# Mutating a minibinder against ribosomal protein bL17

The target was large ribosomal subunit protein bL17.

Target sequence: MKTFAGRKLGRPTASRMMMLRNLATSLLQHEKIITTLPRAKELSRYAEKIITAAKGEVPVTARREVSGKVLNRDVQKKLFEVLVPRYSARSGGYTQIVRTGFRTGDSAPMALIRLIP

Starting binder sequence: MELEIERIDENTIIVIVDADDDEGDELRSALREALREAPGKDFIIIFKGSISADALAEILRRVLREQ

Predicted structure:
């Protein structure tokens, strides 16, 4: 039997990191996601890093950092043309997490994460 | 209202919902049904329509209280 099944605190696998990038891309695109609270917290941190990188003063550097994290070109365009202007006067806190309760079965805490309008 | 369910891997379910503000009752029913599959999994719902985040949070709170 493989010992990997008991290692819940290990480093993220490649598929989990790709999932995080895909979820961040979706959050930037659609701006509203419901998920478990731990996932929402992880996603919030990651998405805010992307927005901060896109706000960077050196356009070449900002574009380079974003291209490695946002995997959809249309979402990259939205980020620079819509989201950066939206958050130009804000120095962080581009997302909000709203706790919504616990799901039956495993009592997992659920939350809504959204981009600040 | 349109709803798509995508199973990404053995532990992750993604539901994509296109809903507007006037579809709250239909959305509540769909969320209740989708949450039956969620226990033990990373459950992610992505919202595309015009429905507001405040409405979504309230609908989800209601669904979670009623299950």
């Amino acid at each position: 039997m493989k010992t990997f099944a008991g290692r819940k605190l290990g480093r993220p696998t490649a598929s989990r990191m790709m999932m995080l990038r895909n979820l961040a891309t979706s959050l930037l695109q659609h701006e509203k996601i419901i998920t478990t609270l731990p996932r929402a917290k992880e996603l919030s941190r990651y998405a805010e890093k992307i927005i901060t990188a896109a706000k960077g003063e050196v356009p070449v550097t900002a574009r380079r950092e974003v291209s490695g994290k946002v995997l959809n070109r249309d979402v990259q365009k939205k980020l620079f043309e819509v989201l950066v202007p939206r958050y130009s006067a804000r120095s962080g806190g581009y997302t909000q997490i709203v706790r919504t309760g616990f799901r039956t079965g495993d009592s997992a805490p659920m939350a809504l994460i959204r981009l600040i309008p | 209202m349109e709803l798509e369910i995508e199973r990404i891997d053995e532990n992750t379910i993604i539901v994509i919902v296109d809903a507007d503000d006037d579809e709250g009752d239909e959305l509540r029913s769909a969320l209740r049904e989708a949450l039956r599959e969620a226990p033990g999994k990373d459950f992610i719902i992505i919202f595309k329509g015009s429905i507001s985040a405040d409405a979504l949070a309230e609908i989800l709170r209601r669904v979670l209280r009623e299950q």

All structures and binding effects described here were predicted by computation, and none was measured in an experiment.

## 1. Phe47Tyr and Leu60Ala

Phe47, on the binder's third strand, lay against target Lys32 and Ile34, while Leu60, on its second helix, touched target Ile34 and Thr100. Together, Phe47Tyr and Leu60Ala were predicted to be deleterious. Tyr47 kept the backbone hydrogen bond to Lys32, but neither new side chain reached Ile34. Uncovering that hydrophobic residue probably hurt, though the two mutations' effects could not be separated.

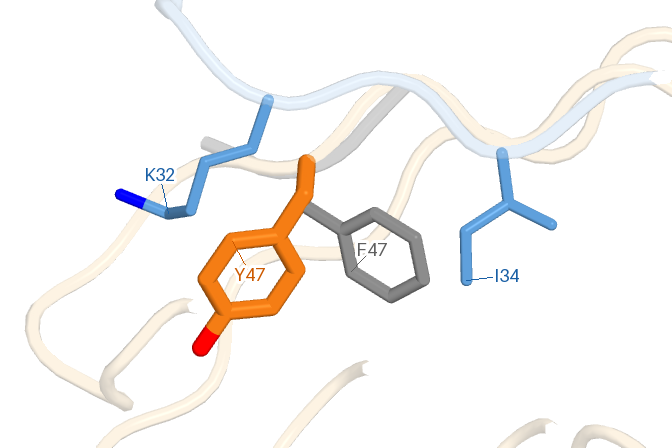
Phe47Tyr beside target Lys32 and Ile34, with the old side chain in gray, the new one in orange and target residues in blue. Only one of the repeated predictions is pictured each time, with dashes for its possible hydrogen bonds; the discussion ignores those that don't recur across predictions.

## 2. Ile46Thr

Ile46Thr changed a third-strand residue that rested against target Ser26, His30 and Ile33. The mutant scored below the parent sequence, which was still the starting design. Threonine retained His30 and Ile33 but lost Ser26, suggesting that a smaller, more polar side chain filled this site less well.

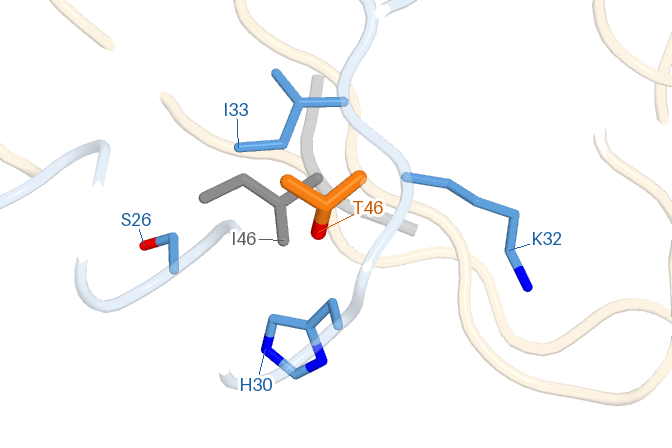
Ile46Thr with target Ser26, His30, Lys32 and Ile33.

## 3. Ile46Arg and Leu64Asp

Ile46Arg replaced the same isoleucine, and Leu64Asp replaced a second-helix leucine that contacted target Thr100, Gly101, Phe102, Arg103 and Met110. Predicted binding was far weaker, and the binder could not be placed reliably on the target. Charged groups are costly to bury, so introducing them at two packing positions plausibly disrupted the interface.

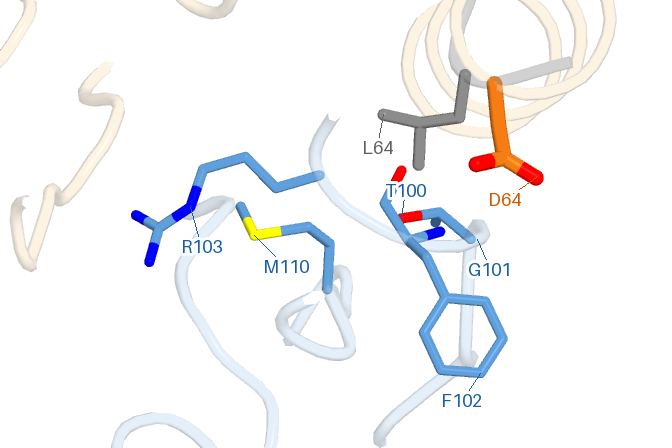
Leu64Asp with target Thr100 through Arg103 and Met110.

## 4. Ile45Val and Leu64Trp

Ile45Val shortened a binder strand residue paired with target Ile34, while Leu64Trp enlarged the leucine lying across target Thr100 through Arg103 and Met110. This mutant scored far below the parent sequence. Both positions kept their partners, and Trp64 added hydrogen bonds to Thr100, but binder Ala38 lost its hold on Arg103. The bulky ring may have displaced neighboring contacts, although the valine could also have contributed.

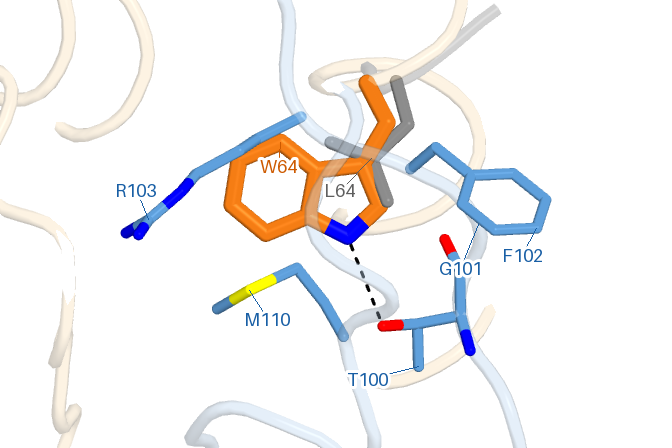
Leu64Trp with target Thr100 through Arg103 and Met110.

## 5. Leu64Asp

Here Leu64Asp alone altered the leucine spanning target Thr100 through Arg103 and Met110. The mutant was predicted to bind more weakly. Aspartate touched Gly101 and Phe102 and hydrogen-bonded to the latter's backbone, but this apparently could not replace leucine's broader packing. The milder loss than in mutant 3 implied that Ile46Arg had added to the damage there.

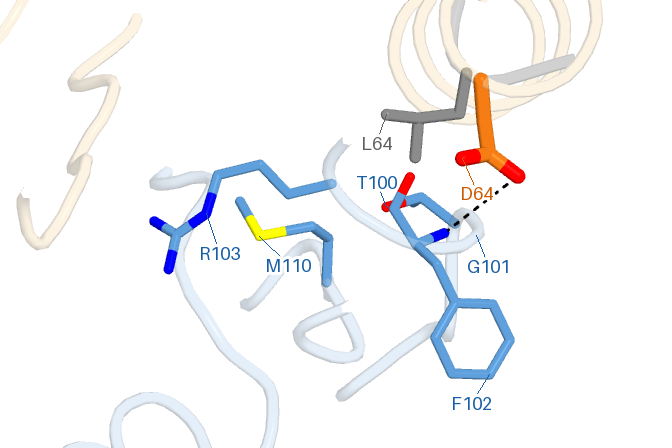
Leu64Asp beside target Thr100, Gly101, Phe102, Arg103 and Met110.

## 6. Leu64Val

Leu64Val offered the same target patch a shorter hydrophobic side chain. It was predicted to be deleterious. Valine reached only target Gly101 and Phe102, giving up Thr100, Arg103 and Met110. Hydrophobicity alone therefore seemed insufficient, and leucine's length and shape probably mattered too.

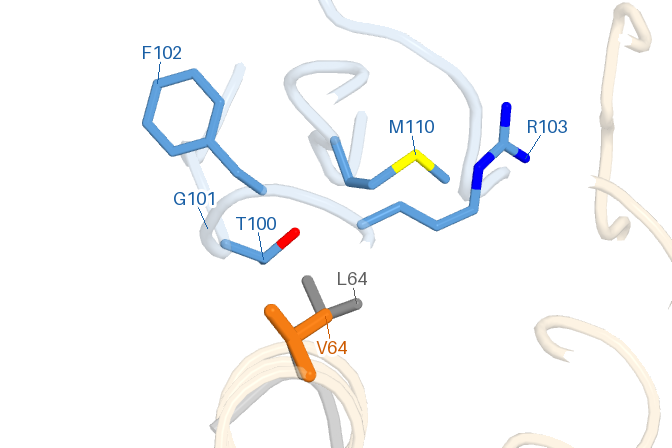
Leu64Val with target Thr100 through Arg103 and Met110.

## 7. Lys48Val

Lys48Val changed the end of the binder's third strand, where lysine leaned against target His30. Predicted binding was much weaker, with no dependable bound arrangement. Valine may have lacked the reach of lysine's long chain, but that contact alone hardly explained so large an effect.

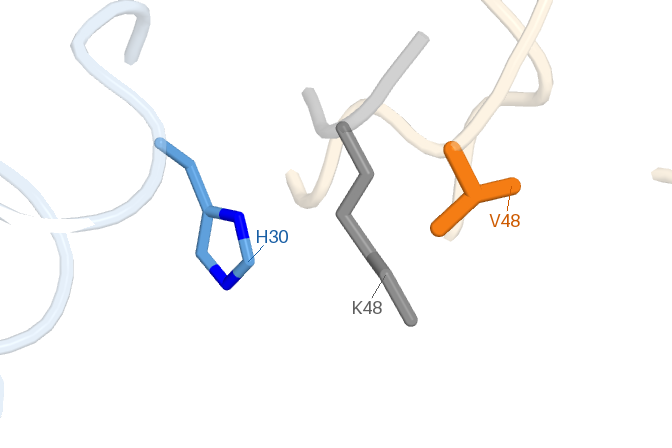
Lys48Val overlaid on the parent's pose, near target His30.

## 8. Gly24Pro and Pro39Ile

Gly24Pro altered a first-helix position with no consistent target contact, and Pro39Ile altered a loop residue touching target Gly105. The pair was predicted to be strongly deleterious, and the binder's placement became uncertain. Proline can disturb a helix, while removing one can loosen a loop, so either mutation might have been responsible.

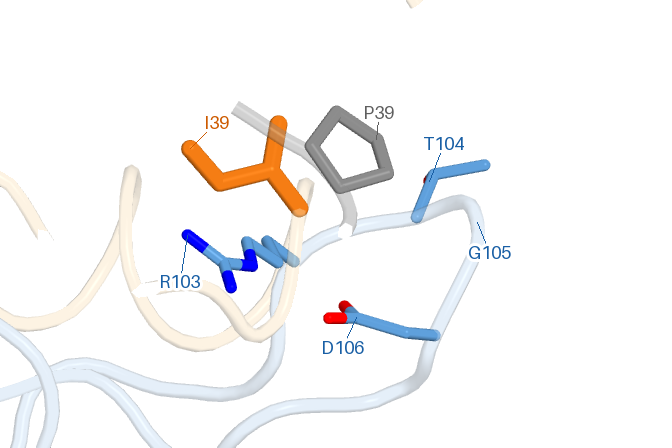
Pro39Ile overlaid on the parent's pose, near target Arg103 through Asp106.

## 9. Leu35Val and Ile51Arg

Binder Leu35 only grazed target Met110, and binder Ile51 hydrogen-bonded through its backbone to target Lys32. With Leu35Val and Ile51Arg, the design scored below the parent sequence. Val35 met target Arg103 and Arg51 kept the backbone bond, so the contacts offered no clear explanation. Repulsion between the new arginine and Lys32 was one possibility.

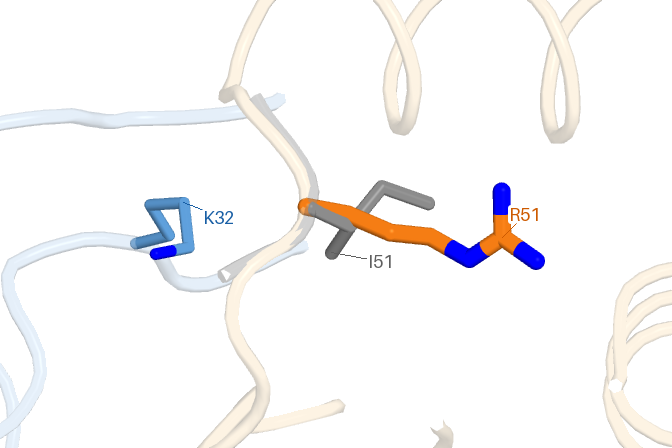
Ile51Arg beside target Lys32.

## 10. Leu56Glu

Leu56Glu replaced a second-helix residue nestled against target Lys32 and Leu112. The mutant was predicted to bind far more weakly, and no reliable complex emerged. Although glutamate can pair with lysine, this position probably needed a nonpolar surface against Leu112 and the hydrocarbon portion of Lys32.

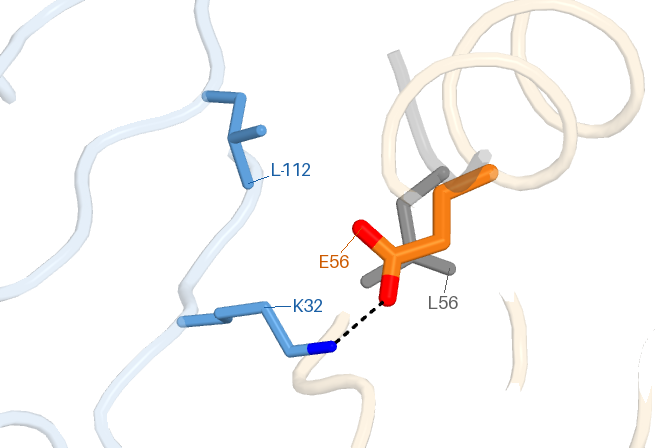
Leu56Glu with target Lys32 and Leu112.

## 11. Leu60Phe

Leu60Phe put an aromatic ring where leucine had touched target Ile34 and Thr100. Predicted binding was far stronger. Phenylalanine kept both partners and also reached target Met110, probably filling this largely hydrophobic patch more completely. That reading agreed with the loss in mutant 1, which carried alanine here. This mutant became the parent sequence.

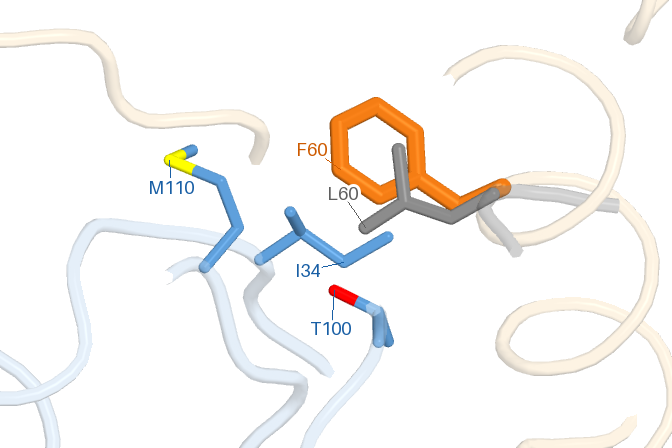
Leu60Phe with target Ile34, Thr100 and Met110.

## 12. Asp21Glu and Ala57Val

Asp21Glu lengthened a binder loop residue with no lasting target contact, while Ala57Val enlarged a helix residue that just brushed target Val98, Thr100 and Leu112. The combination was predicted to be beneficial. Val57 settled against Val98 and Leu112, whereas Glu21 found no steady partner. Added hydrophobic packing was the likelier cause, though neither mutation was tested alone. Both joined Leu60Phe in the parent sequence.

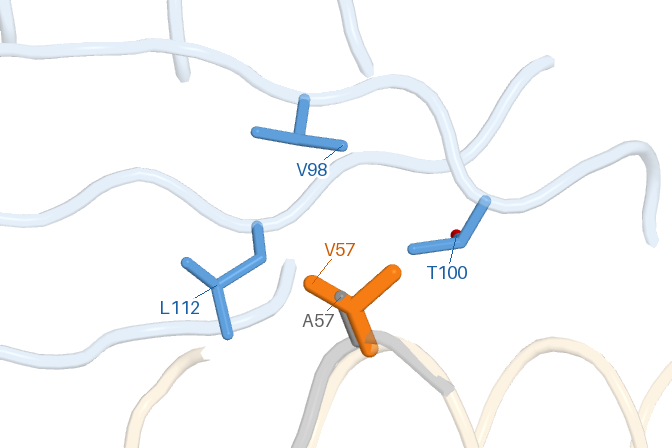
Ala57Val with target Val98, Thr100 and Leu112.

## 13. Arg7Trp and Ile51Arg

Arg7Trp changed a first-strand residue lacking a regular target partner, and Ile51Arg changed the loop residue whose backbone bonded to target Lys32. The mutant scored below the updated parent sequence. Trp7 made no steady contact and the backbone bond survived, but binder Leu56 lost target Leu112. Both mutants carrying Arg51 had fared worse, which cast suspicion on it without isolating its effect.

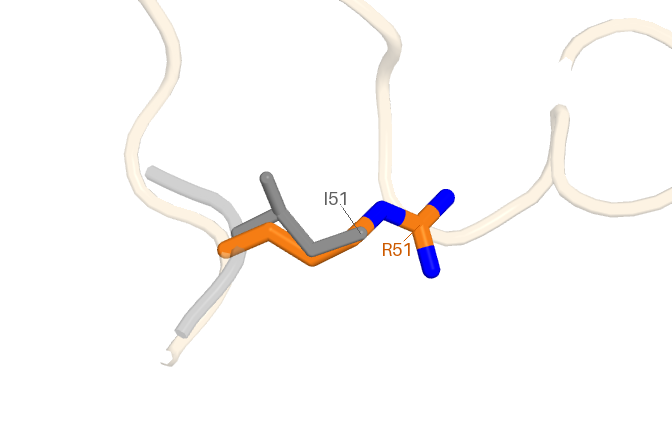
Ile51Arg, with no target residue near enough to be drawn.

## 14. Asp54Glu

Asp54Glu extended a second-helix side chain that had only skimmed target Arg114. The mutation was predicted to be neutral and was not kept. Glutamate formed a salt bridge with Arg114, while binder Ala38 and Pro39 lost their contacts with target Arg103 and Gly105, respectively. These changes may have offset each other.

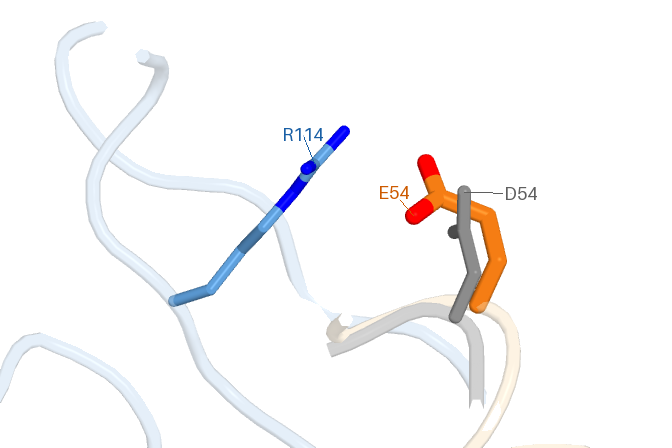
Asp54Glu beside target Arg114.

## 15. Leu56Ile

Leu56Ile substituted an isomer for the leucine contacting target Lys32 and Leu112. Predicted binding was essentially unchanged, and leucine stayed. Isoleucine held both partners and added target Ile34. Alongside the glutamate result, this suggested that nonpolar character mattered more here than the exact branching.

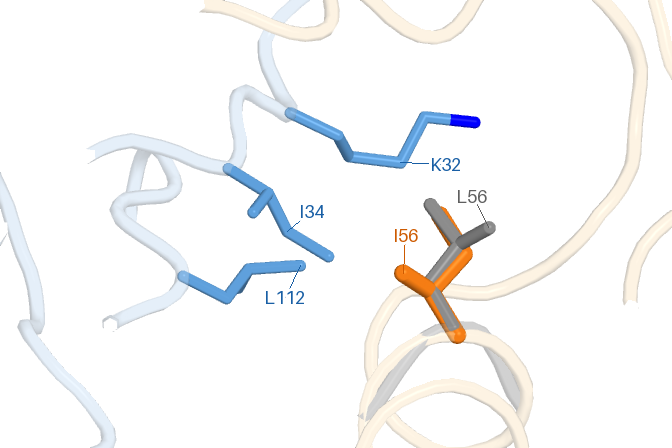
Leu56Ile with target Lys32, Ile34 and Leu112.

## 16. Pro39Thr

Pro39Thr replaced the binder's loop proline next to target Gly105. The mutant scored far below the parent sequence, and its position on the target was unresolved. Threonine may have favored a different loop shape, disturbing the neighboring backbone hydrogen bonds to target Arg103 and Asp106.

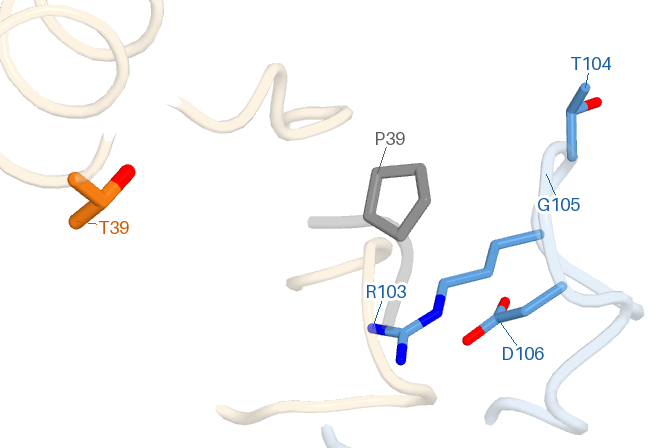
Pro39Thr overlaid on the parent's pose, near target Arg103 through Asp106.

## 17. Pro39Arg and Phe43Leu

Pro39Arg replaced the same proline, and Phe43Leu changed a strand residue whose backbone bonded to target Thr35. The pair was predicted to be neutral and was not carried forward. Leu43 kept that bond, the binder's new Arg39 had no steady partner, and binder Gly40 lost its bond to target Asp106. Proline was thus not indispensable. The loop may specifically have disfavored beta-branched threonine and isoleucine, or Phe43Leu may have compensated.

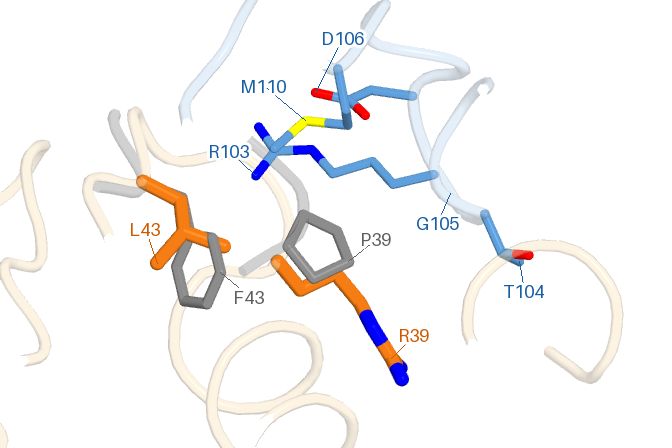
Pro39Arg and Phe43Leu with target Arg103 through Asp106 and Met110.

## 18. Glu10Pro

Glu10Pro altered a binder loop position with no persistent target contact. It scored about level with the parent sequence and was not adopted. Proline likewise found no partner, and binder Gln67 lost its hydrogen bond to the backbone of target Phe102. This peripheral loop apparently tolerated a more rigid residue.

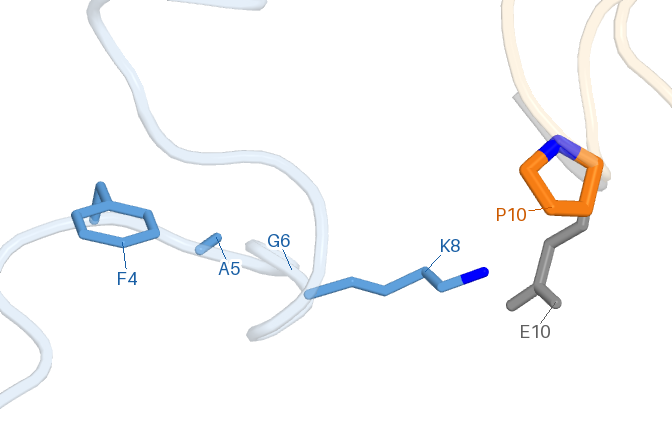
Glu10Pro with target Phe4, Ala5, Gly6 and Lys8.

## 19. Glu6Thr and Ala38Gly

Glu6Thr changed a first-strand residue without a stable target contact, while Ala38Gly trimmed a residue that both touched target Arg103 and bonded to it through the backbone. Predicted binding stayed about the same, and neither mutation was retained. Thr6 remained unengaged, and Gly38 kept the hydrogen bond but lost the packing, suggesting that alanine's methyl group contributed little.

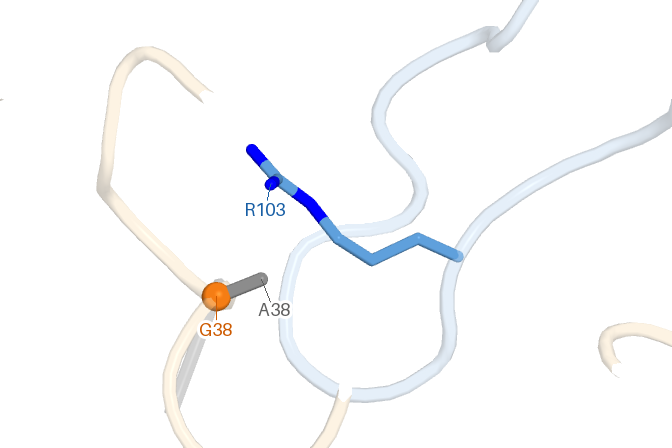
Ala38Gly beside target Arg103.

## The final design and what the target favored

The best design was mutant 12, which carried Asp21Glu, Ala57Val and Leu60Phe and was predicted to bind far more tightly than the starting binder.

Final binder sequence: MELEIERIDENTIIVIVDADEDEGDELRSALREALREAPGKDFIIIFKGSISADALVEIFRRVLREQ

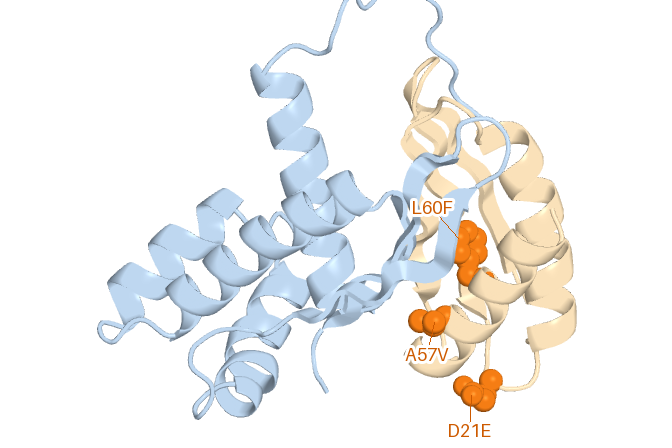
The final complex, with the target in pale blue, the binder in pale orange and the side chains changed from the start as orange spheres.

The predictions favored a binder that paired its third strand with the target, using the backbones of Ile45 and Phe47 to bond to target Ile34 and Lys32. Along that strand, they favored hydrophobic Ile46 against target Ser26, His30 and Ile33, and the long Lys48 beside His30. Binder Asp42 formed a salt bridge with target Arg39, although its importance was never tested.

On the binder's second helix, the predictions favored nonpolar side chains of fitting size: leucine or isoleucine at 56, probably valine at 57, leucine at 64 and, for the largest gain, phenylalanine at 60 against target Ile34, Thr100 and Met110.

They argued against charge at binder positions 46, 56 and 64, threonine at 39 or 46, valine at 48 or 64 and, less certainly, arginine at 51 and tryptophan at 64. Mutants that added a hydrogen bond or salt bridge brought no predicted gain, whereas both improvements came with fuller hydrophobic packing and an intact strand pairing.